Editing a minibinder against a GCN5-related N-acetyltransferase

A helix-borne tryptophan, lying beside an exposed strand edge, marks the chosen site on a GCN5-related N-acetyltransferase from Phyllobacteriaceae. Every structure and binding outcome here came from computation, and none was measured.

Target sequence: MSVADDTNKRLQAVVTRLQMEHEPARYPPMPLGQHLALMRVDNIPTHFYRYLYDRVGRDWHWTAALQLSDSELEQRLSSEANDVQVLYLDGAPSGFFELRDEDDSCRLVHFGLMKHAIGRGLSGWFLGCAIRAAWSRSKSRVTVETCTLDHPAALPLYQRAGFMPVERRDESLIPLSEEARRRALYR

Starting binder: GFNFEGYKSLIKPMVAGPLSFLYPEYELISMDIVEKSKDGDEYFVRYRVKLETEDGKTKLVQVDATLQVGNGSIVIFLDMKELKSN

A model of the two together, with the target as the first chain:
């Protein structure tokens, strides 16, 4: 059985790079009627990170982090340049974001809610949390990329939060087969 | 004023749950408040949490919780730090 046949089709995407050059003066208020926890996690276990990554990004074709070896992922996640924060709704994992320091910017590498948490009015507040965390890292800019394979609300959400588009490019990606995805998640 | 004892039944699962996902082979042995304070609308609680595996391996964790209450919501910002492993 050839697993490669399931992954040969390329997907096309337009990637938009956005940036924010000044911290917003105001952040969205706390959501209505919710019990939320946002946990900054030092040294997050790789199996839990892969779970978060898959649950948030599966419908949006996130693949890159699942292709990292355990050693590569551990090195990335243990770096002081990296910050992972996990959102819990009523005690259940419901989203995460990941920040990475670069020379003069802080990159919002990943940001998203799990499917069960979408449509509850959380995304603006949660993005505000990520932006506040990014600016606390003392860089001159915050950056993010999103593409046409992401949730269609993502680009407008970033723009409403104060991100401005600065570049667009075409990319293609090869999705993971179900078998390759299972293999990555259950290492 | 705010009564931390009145919120304890709500806060404890909001801290314990995330720990169980991070450390699925560990059982929560104890979760003690070692510091608490209030500053305006924000409430700070420091938990000392002891976890233990079935075969006796232990993990000690500090969890700093900053609580915001409003709009019928509780929002807890958590900062977790491993202290000393066995």
């Amino acid at each position: 059985m050839s697993v490669a046949d399931d992954t040969n089709k390329r997907l096309q995407a337009v990637v938009t790079r956005l940036q924010m050059e000044h911290e917003p003066a105001r952040y969205p208020p706390m959501p209505l009627g919710q019990h939320l926890a946002l946990m900054r996690v030092d040294n997050i276990p790789t199996h839990f990170y892969r779970y978060l990554y898959d649950r948030v990004g599966r419908d949006w074709h996130w693949t890159a982090a699942l292709q990292l070896s355990d050693s590569e992922l551990e090195q990335r996640l243990s770096s002081e340049a990296n910050d992972v924060q996990v959102l819990y709704l009523d005690g259940a994992p419901s989203g995460f974001f990941e920040l990475r320091d670069e020379d003069d910017s802080c990159r919002l590498v990943h940001f998203g809610l799990m499917k069960h948490a979408i449509g509850r009015g959380l995304s603006g507040w949660f993005l505000g949390c990520a932006i506040r965390a990014a600016w606390s890292r003392s860089k001159s800019r915050v950056t993010v990329e999103t593409c046409t394979l992401d949730h269609p609300a993502a680009l407008p959400l970033y723009q409403r939060a104060g991100f401005m588009p600065v570049e667009r490019r075409d990319e293609s990606l090869i999705p993971l087969s179900e078998e390759a995805r299972r293999r990555a998640l259950y290492r | 004023g705010f009564n931390f004892e009145g919120y304890k039944s709500l806060i404890k699962p909001m801290v314990a749950g995330p720990l169980s996902f991070l450390y699925p082979e560990y059982e929560l042995i104890s979760m003690d408040i070692v510091e608490k304070s209030k500053d305006g609308d924000e409430y700070f609680v420091r938990y000392r949490v002891k976890l233990e595996t079935e075969d006796g391996k232990t993990k000690l964790v500090q969890v700093d919780a900053t609580l915001q209450v409003g709009n019928g919501s509780i929002v807890i910002f958590l900062d977790m730090k491993e202290l000393k492993s066995n």

The 86-residue binder paired its fourth strand with the target's backbone from Q34 to R40, close to that tryptophan, W125. Its first helix lay across target H35, M39, F48 and Y88. Each design was made from, and compared with, the best one so far, called the template.

1. L78H changed a fourth-strand leucine that rested against target M39 and formed backbone hydrogen bonds with target L38 and R40. Carrying L78H, the binder was predicted to attach far less firmly. Histidine kept those contacts, but binder F77 lost touch with target W125. A polar ring was probably a poor substitute for leucine beside methionine.

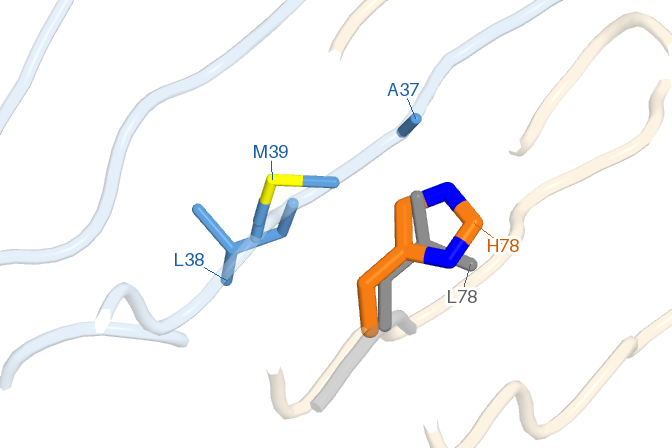
L78H beside target A37, L38 and M39, with the old side chain in gray, the new one in orange and target residues in blue. The close-ups each come from a single predicted structure, whose polar contacts are dashed; some don't hold up in repeat predictions, and the text doesn't count them.

2. S73N enlarged a fourth-strand serine that hydrogen-bonded to the backbone of target P31, G33 and Q34. Predicted binding, given this edit, dropped. Asparagine preserved those bonds and reached target M30 and L32, but binder N71 lost its hold on target L32 and G33. The larger side chain may have displaced its neighbor.

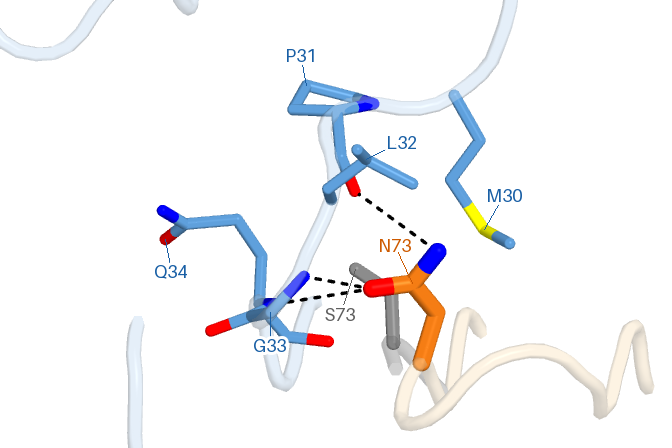
S73N with target residues M30 through Q34.

3. V75L lengthened a fourth-strand valine nestled against target M30, L36 and W125. Computationally, this binder compared very unfavorably with the template. Leucine met the same partners, while binder F77 parted from target W125. Valine, compact and well suited to strands, probably left room for both binder side chains at the tryptophan.

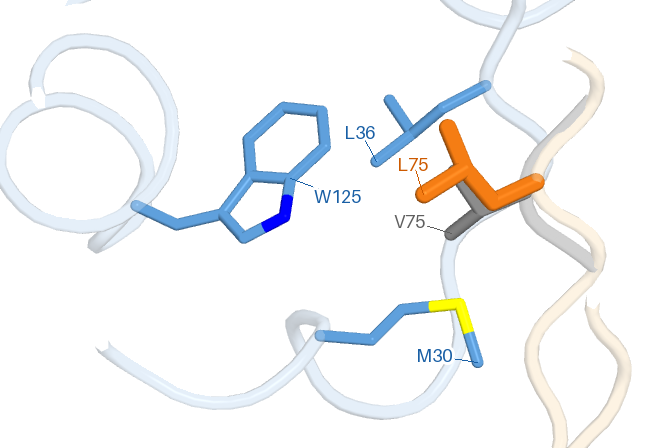
V75L with target M30, L36 and W125.

4. P24Y replaced a binder loop proline that had no lasting contact with the target. For this variant, predicted affinity fell. Tyrosine found no partner either, although binder L22 gained target P45 and binder M80 gained a hydrogen bond to target R40. These contacts did not explain the loss.

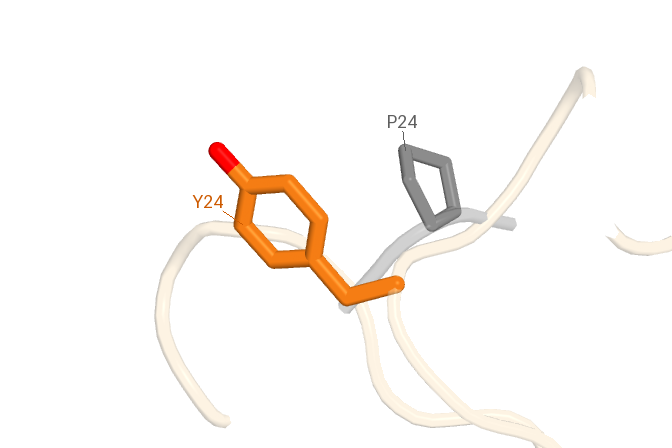
P24Y, with the old binder laid onto the new pose and no target residue near enough to draw.

5. M14Q, N71M and S73H came together. In the binder's first helix, M14 had touched target H35 and L36, while binder N71 and S73 had hydrogen-bonded to the target backbone between M30 and Q34. With these edits, the modelled complex weakened greatly. Binder Q14 only grazed target A37 and G91, binder M71 had no stable partner, and binder H73 leaned on target M30. Binder I74 also lost its backbone pairing with target Q34 and L36. That end of the strand apparently came loose, though no single edit could be blamed.

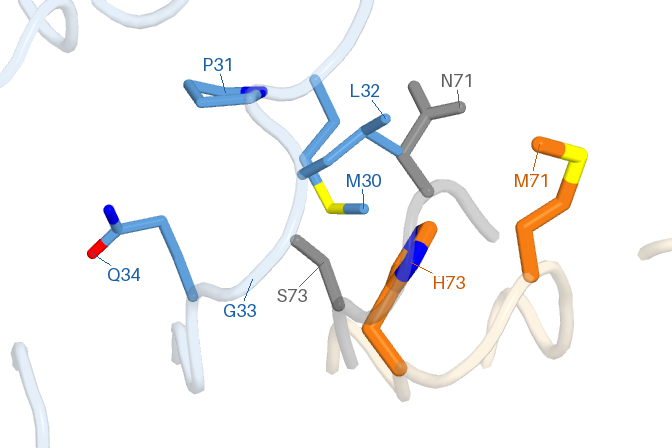
S73H and N71M with target residues M30 through Q34.

6. L60I altered a leucine in the binder's third strand that made no persistent target contact. Checked in silico, it looked like an upgrade, and this design became the template. Isoleucine also stayed off the interface. Elsewhere, binder Y23 reached target P45 and binder M80 paired with the backbone of target D42, while binder M14 let go of target L36. Isoleucine's preference for strands may have helped indirectly, by settling the binder's fold.

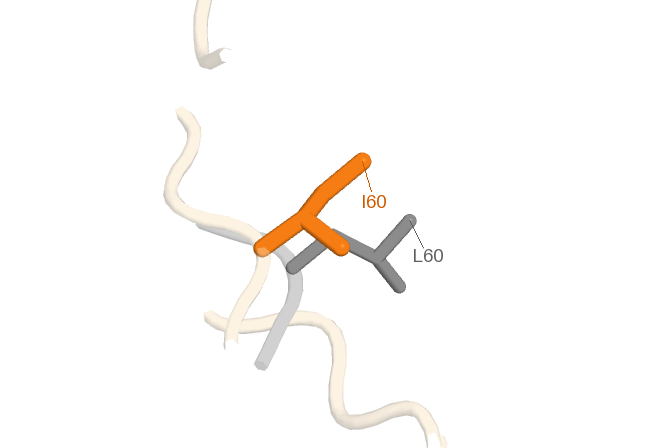
L60I, with no target residue near enough to draw.

7. M80P replaced a fourth-strand methionine that touched target M39 and V41 and paired with the backbone of target R40 and D42. Carrying M80P, the binder was expected to attach more firmly, so the edit joined the template. Proline retained only the contact with target M39. Binder M14 regained target L36, but side-chain packing against target R40, P45 and F48 thinned. The contacts offered no clear explanation; perhaps proline's rigid ring steadied this end of the strand.

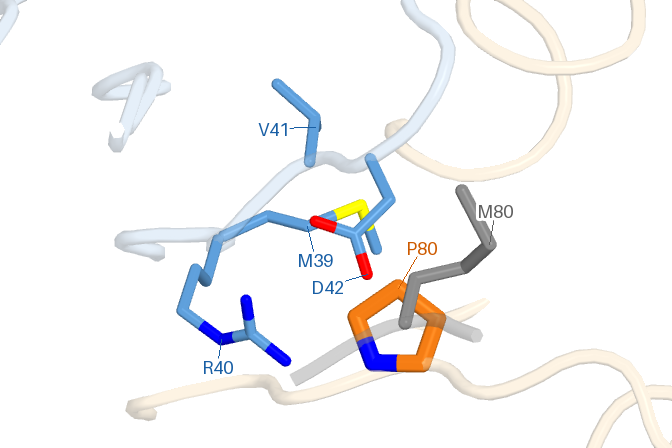
M80P with target M39, R40, V41 and D42.

8. P13S, F21Y and E82L were combined. Of the old binder residues, only F21 in the first helix consistently touched the target, at F48, Y88 and P93. Predicted binding rose, and all three edits entered the template. Tyrosine kept the same partners, while binder S13 and L82 remained unengaged. Removing a helical proline or placing leucine in a strand might have stabilized the fold, but their effects could not be separated from the tyrosine's.

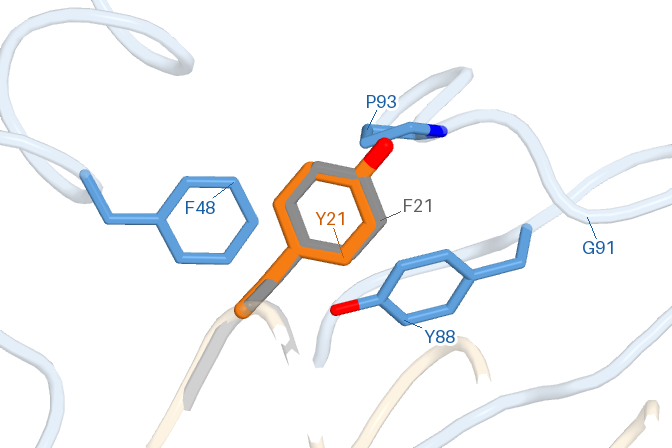
F21Y with target F48, Y88, G91 and P93.

9. L19D, S73T and D79P spanned the binder's first helix and fourth strand. The leucine had touched target M39, the serine had bonded to the backbone of target P31, G33 and Q34, and the aspartate had formed a salt bridge with target R40. Computationally, this design bound much worse than the template, and in a different pose. Binder D19 had no regular partner, binder T73 merely brushed target M30 and W125, and binder P79 rested on target R40 and D42 without the salt bridge. Charge on a nonpolar face, lost hydrogen bonds and proline within the paired strand could each have contributed.

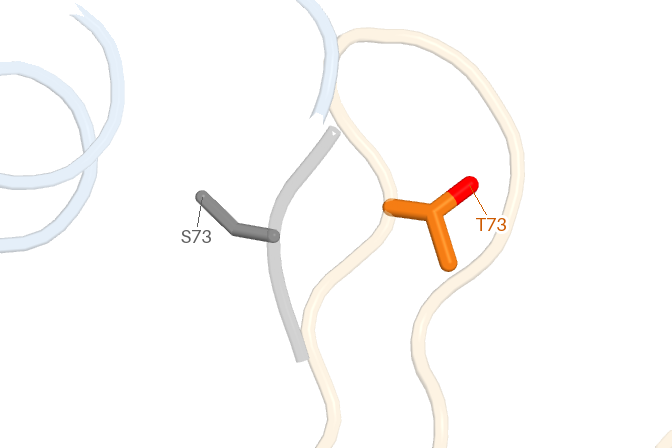
S73T, with the old binder laid onto the new pose and no target residue near enough to draw.

10. L78F returned to the binder leucine that lay against target M39 and paired with target L38 and R40. For this variant, computed affinity fell. Phenylalanine held those contacts, but binder L19, L22 and I74 lost target M39, V41 and H35, respectively, despite new packing on target M30 and R40. Together with L78H, this suggested that rings fitted here less well than leucine, whether polar or not.

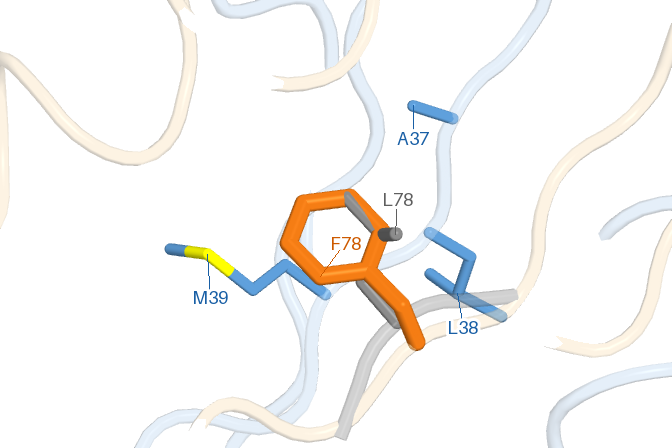
L78F with target A37, L38 and M39.

11. G17A, I76V and P80K changed a helical glycine without a steady partner, an isoleucine paired with the backbone of target L36 and L38, and the proline on target M39. With these edits, the modelled complex stayed about as strong as before, and the template was retained. Alanine touched target G91, valine kept the pairing and added target A37, and lysine traded target M39 for a salt bridge and hydrogen bond with target D42. Binder L19 also lost target M39, so gains and losses may have cancelled.

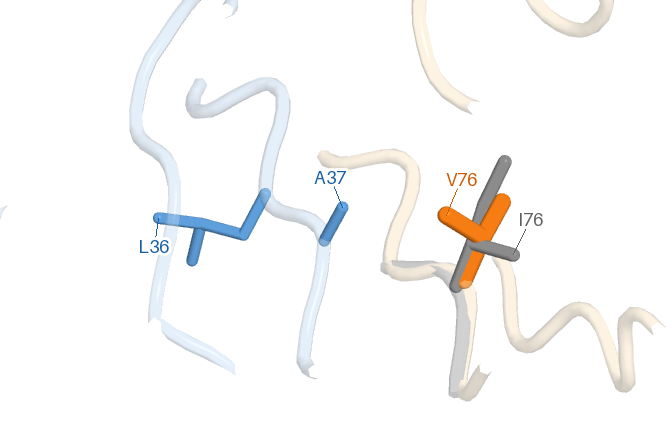
I76V with target L36 and A37.

12. Y21K, V75R and I76V altered the tyrosine on target F48, Y88 and P93, the valine on target M30, L36 and W125, and the isoleucine paired with target L36 and L38. Checked in silico, the combination looked like a severe downgrade. The binder could not be placed reliably, leaving no contacts to interpret. Since I76V had been tolerated in design 11, the likelier cause was positive charge on one or both nonpolar patches.

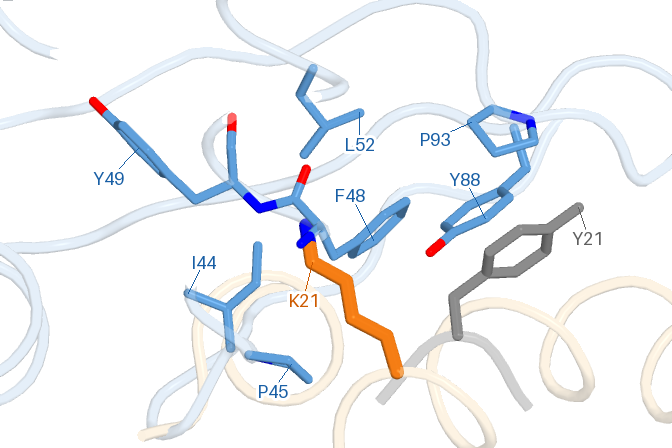
Y21K, with the variant laid onto the earlier design's pose, near target residues including F48, Y88 and P93.

13. L10V, M14I and P18K all lay in the binder's first helix. The leucine had skimmed target H35, the methionine had covered target H35 and L36, and the proline had sat against target M39 and Y88. Carrying these edits, the binder was predicted to attach far less firmly. Lysine kept proline's partners, but valine and isoleucine made no lasting contact. Binder L19 lost target M39, and binder Y21 lost target Y88. The edits together probably disturbed how the helix sat.

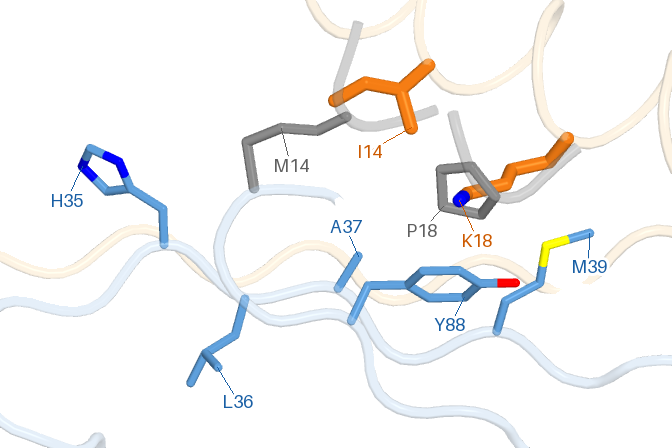
P18K and M14I with target H35, L36, A37, M39 and Y88.

14. L19F enlarged a first-helix leucine that touched target M39. Predicted binding, given this edit, stayed about level, and the template was unchanged. Phenylalanine kept that contact, while binder L22 gained target F48 and binder P80 gained target R40. This position seemed to have room for either nonpolar side chain.

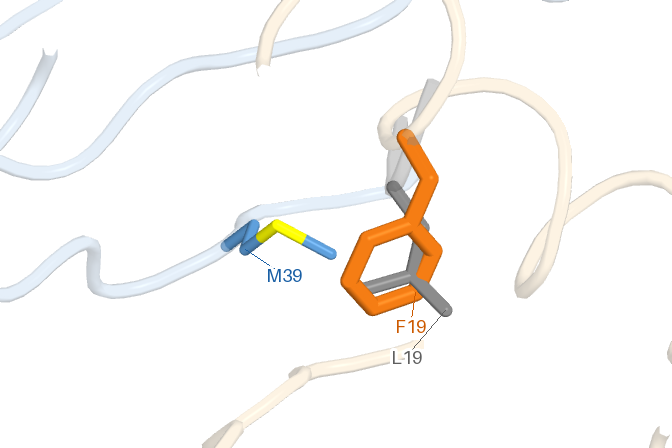
L19F with target M39.

15. L22V, D41E and N71Q changed a helical leucine lying on target M39, V41 and I44, a loop aspartate off the interface, and a loop asparagine that touched target L32 and paired with target G33. For this variant, predicted affinity fell sharply. Valine kept target M39 and V41 but exchanged I44 for F48, glutamate stayed unengaged, and glutamine preserved asparagine's contacts. Valine's shorter reach and poorer fit in helices may have mattered, but the modest contact changes did not explain so large a loss.

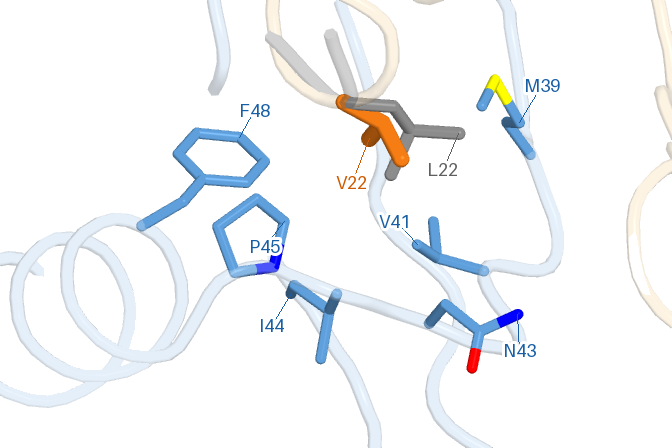
L22V with target residues including M39, V41, I44 and F48.

The best overall was design 8, which carried P13S, F21Y, L60I, M80P and E82L and was predicted to bind far better than the starting binder.

Final binder: GFNFEGYKSLIKSMVAGPLSYLYPEYELISMDIVEKSKDGDEYFVRYRVKLETEDGKTKIVQVDATLQVGNGSIVIFLDPKLLKSN

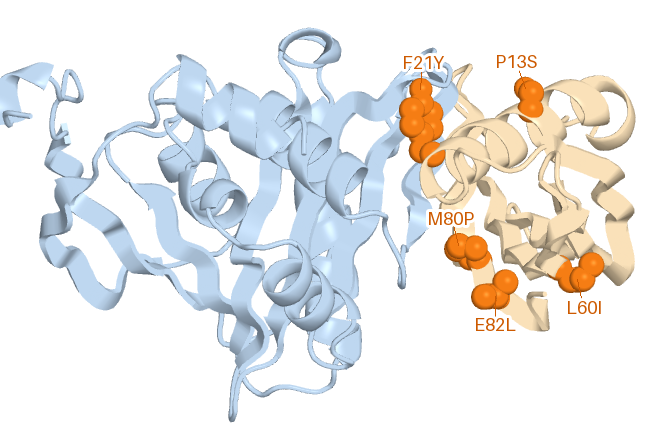
The final complex, with the target in pale blue, the binder in pale orange and side chains that differ from the start as orange spheres.

The predictions favored a binder strand paired with target Q34 to R40 through the backbone of positions 73 to 78, specifically I74, I76 and L78. Along it, they preferred a small hydrogen-bonding serine at 73, a compact valine at 75 sharing target W125 with binder F77, and leucine at 78 against target M39. The best design kept binder D79 opposite target R40, and proline outperformed methionine at 80.

On the binder's helix, the favored face was largely nonpolar: M14, P18, leucine or phenylalanine at 19, an aromatic ring at 21, and L22, though most of these were tested only in combinations. Predicted gains came from edits that left this core largely intact, often at its edge or away from it. The predictions argued against rings at 78, larger side chains at 73 or 75 and, less certainly, charges facing the target's nonpolar patches.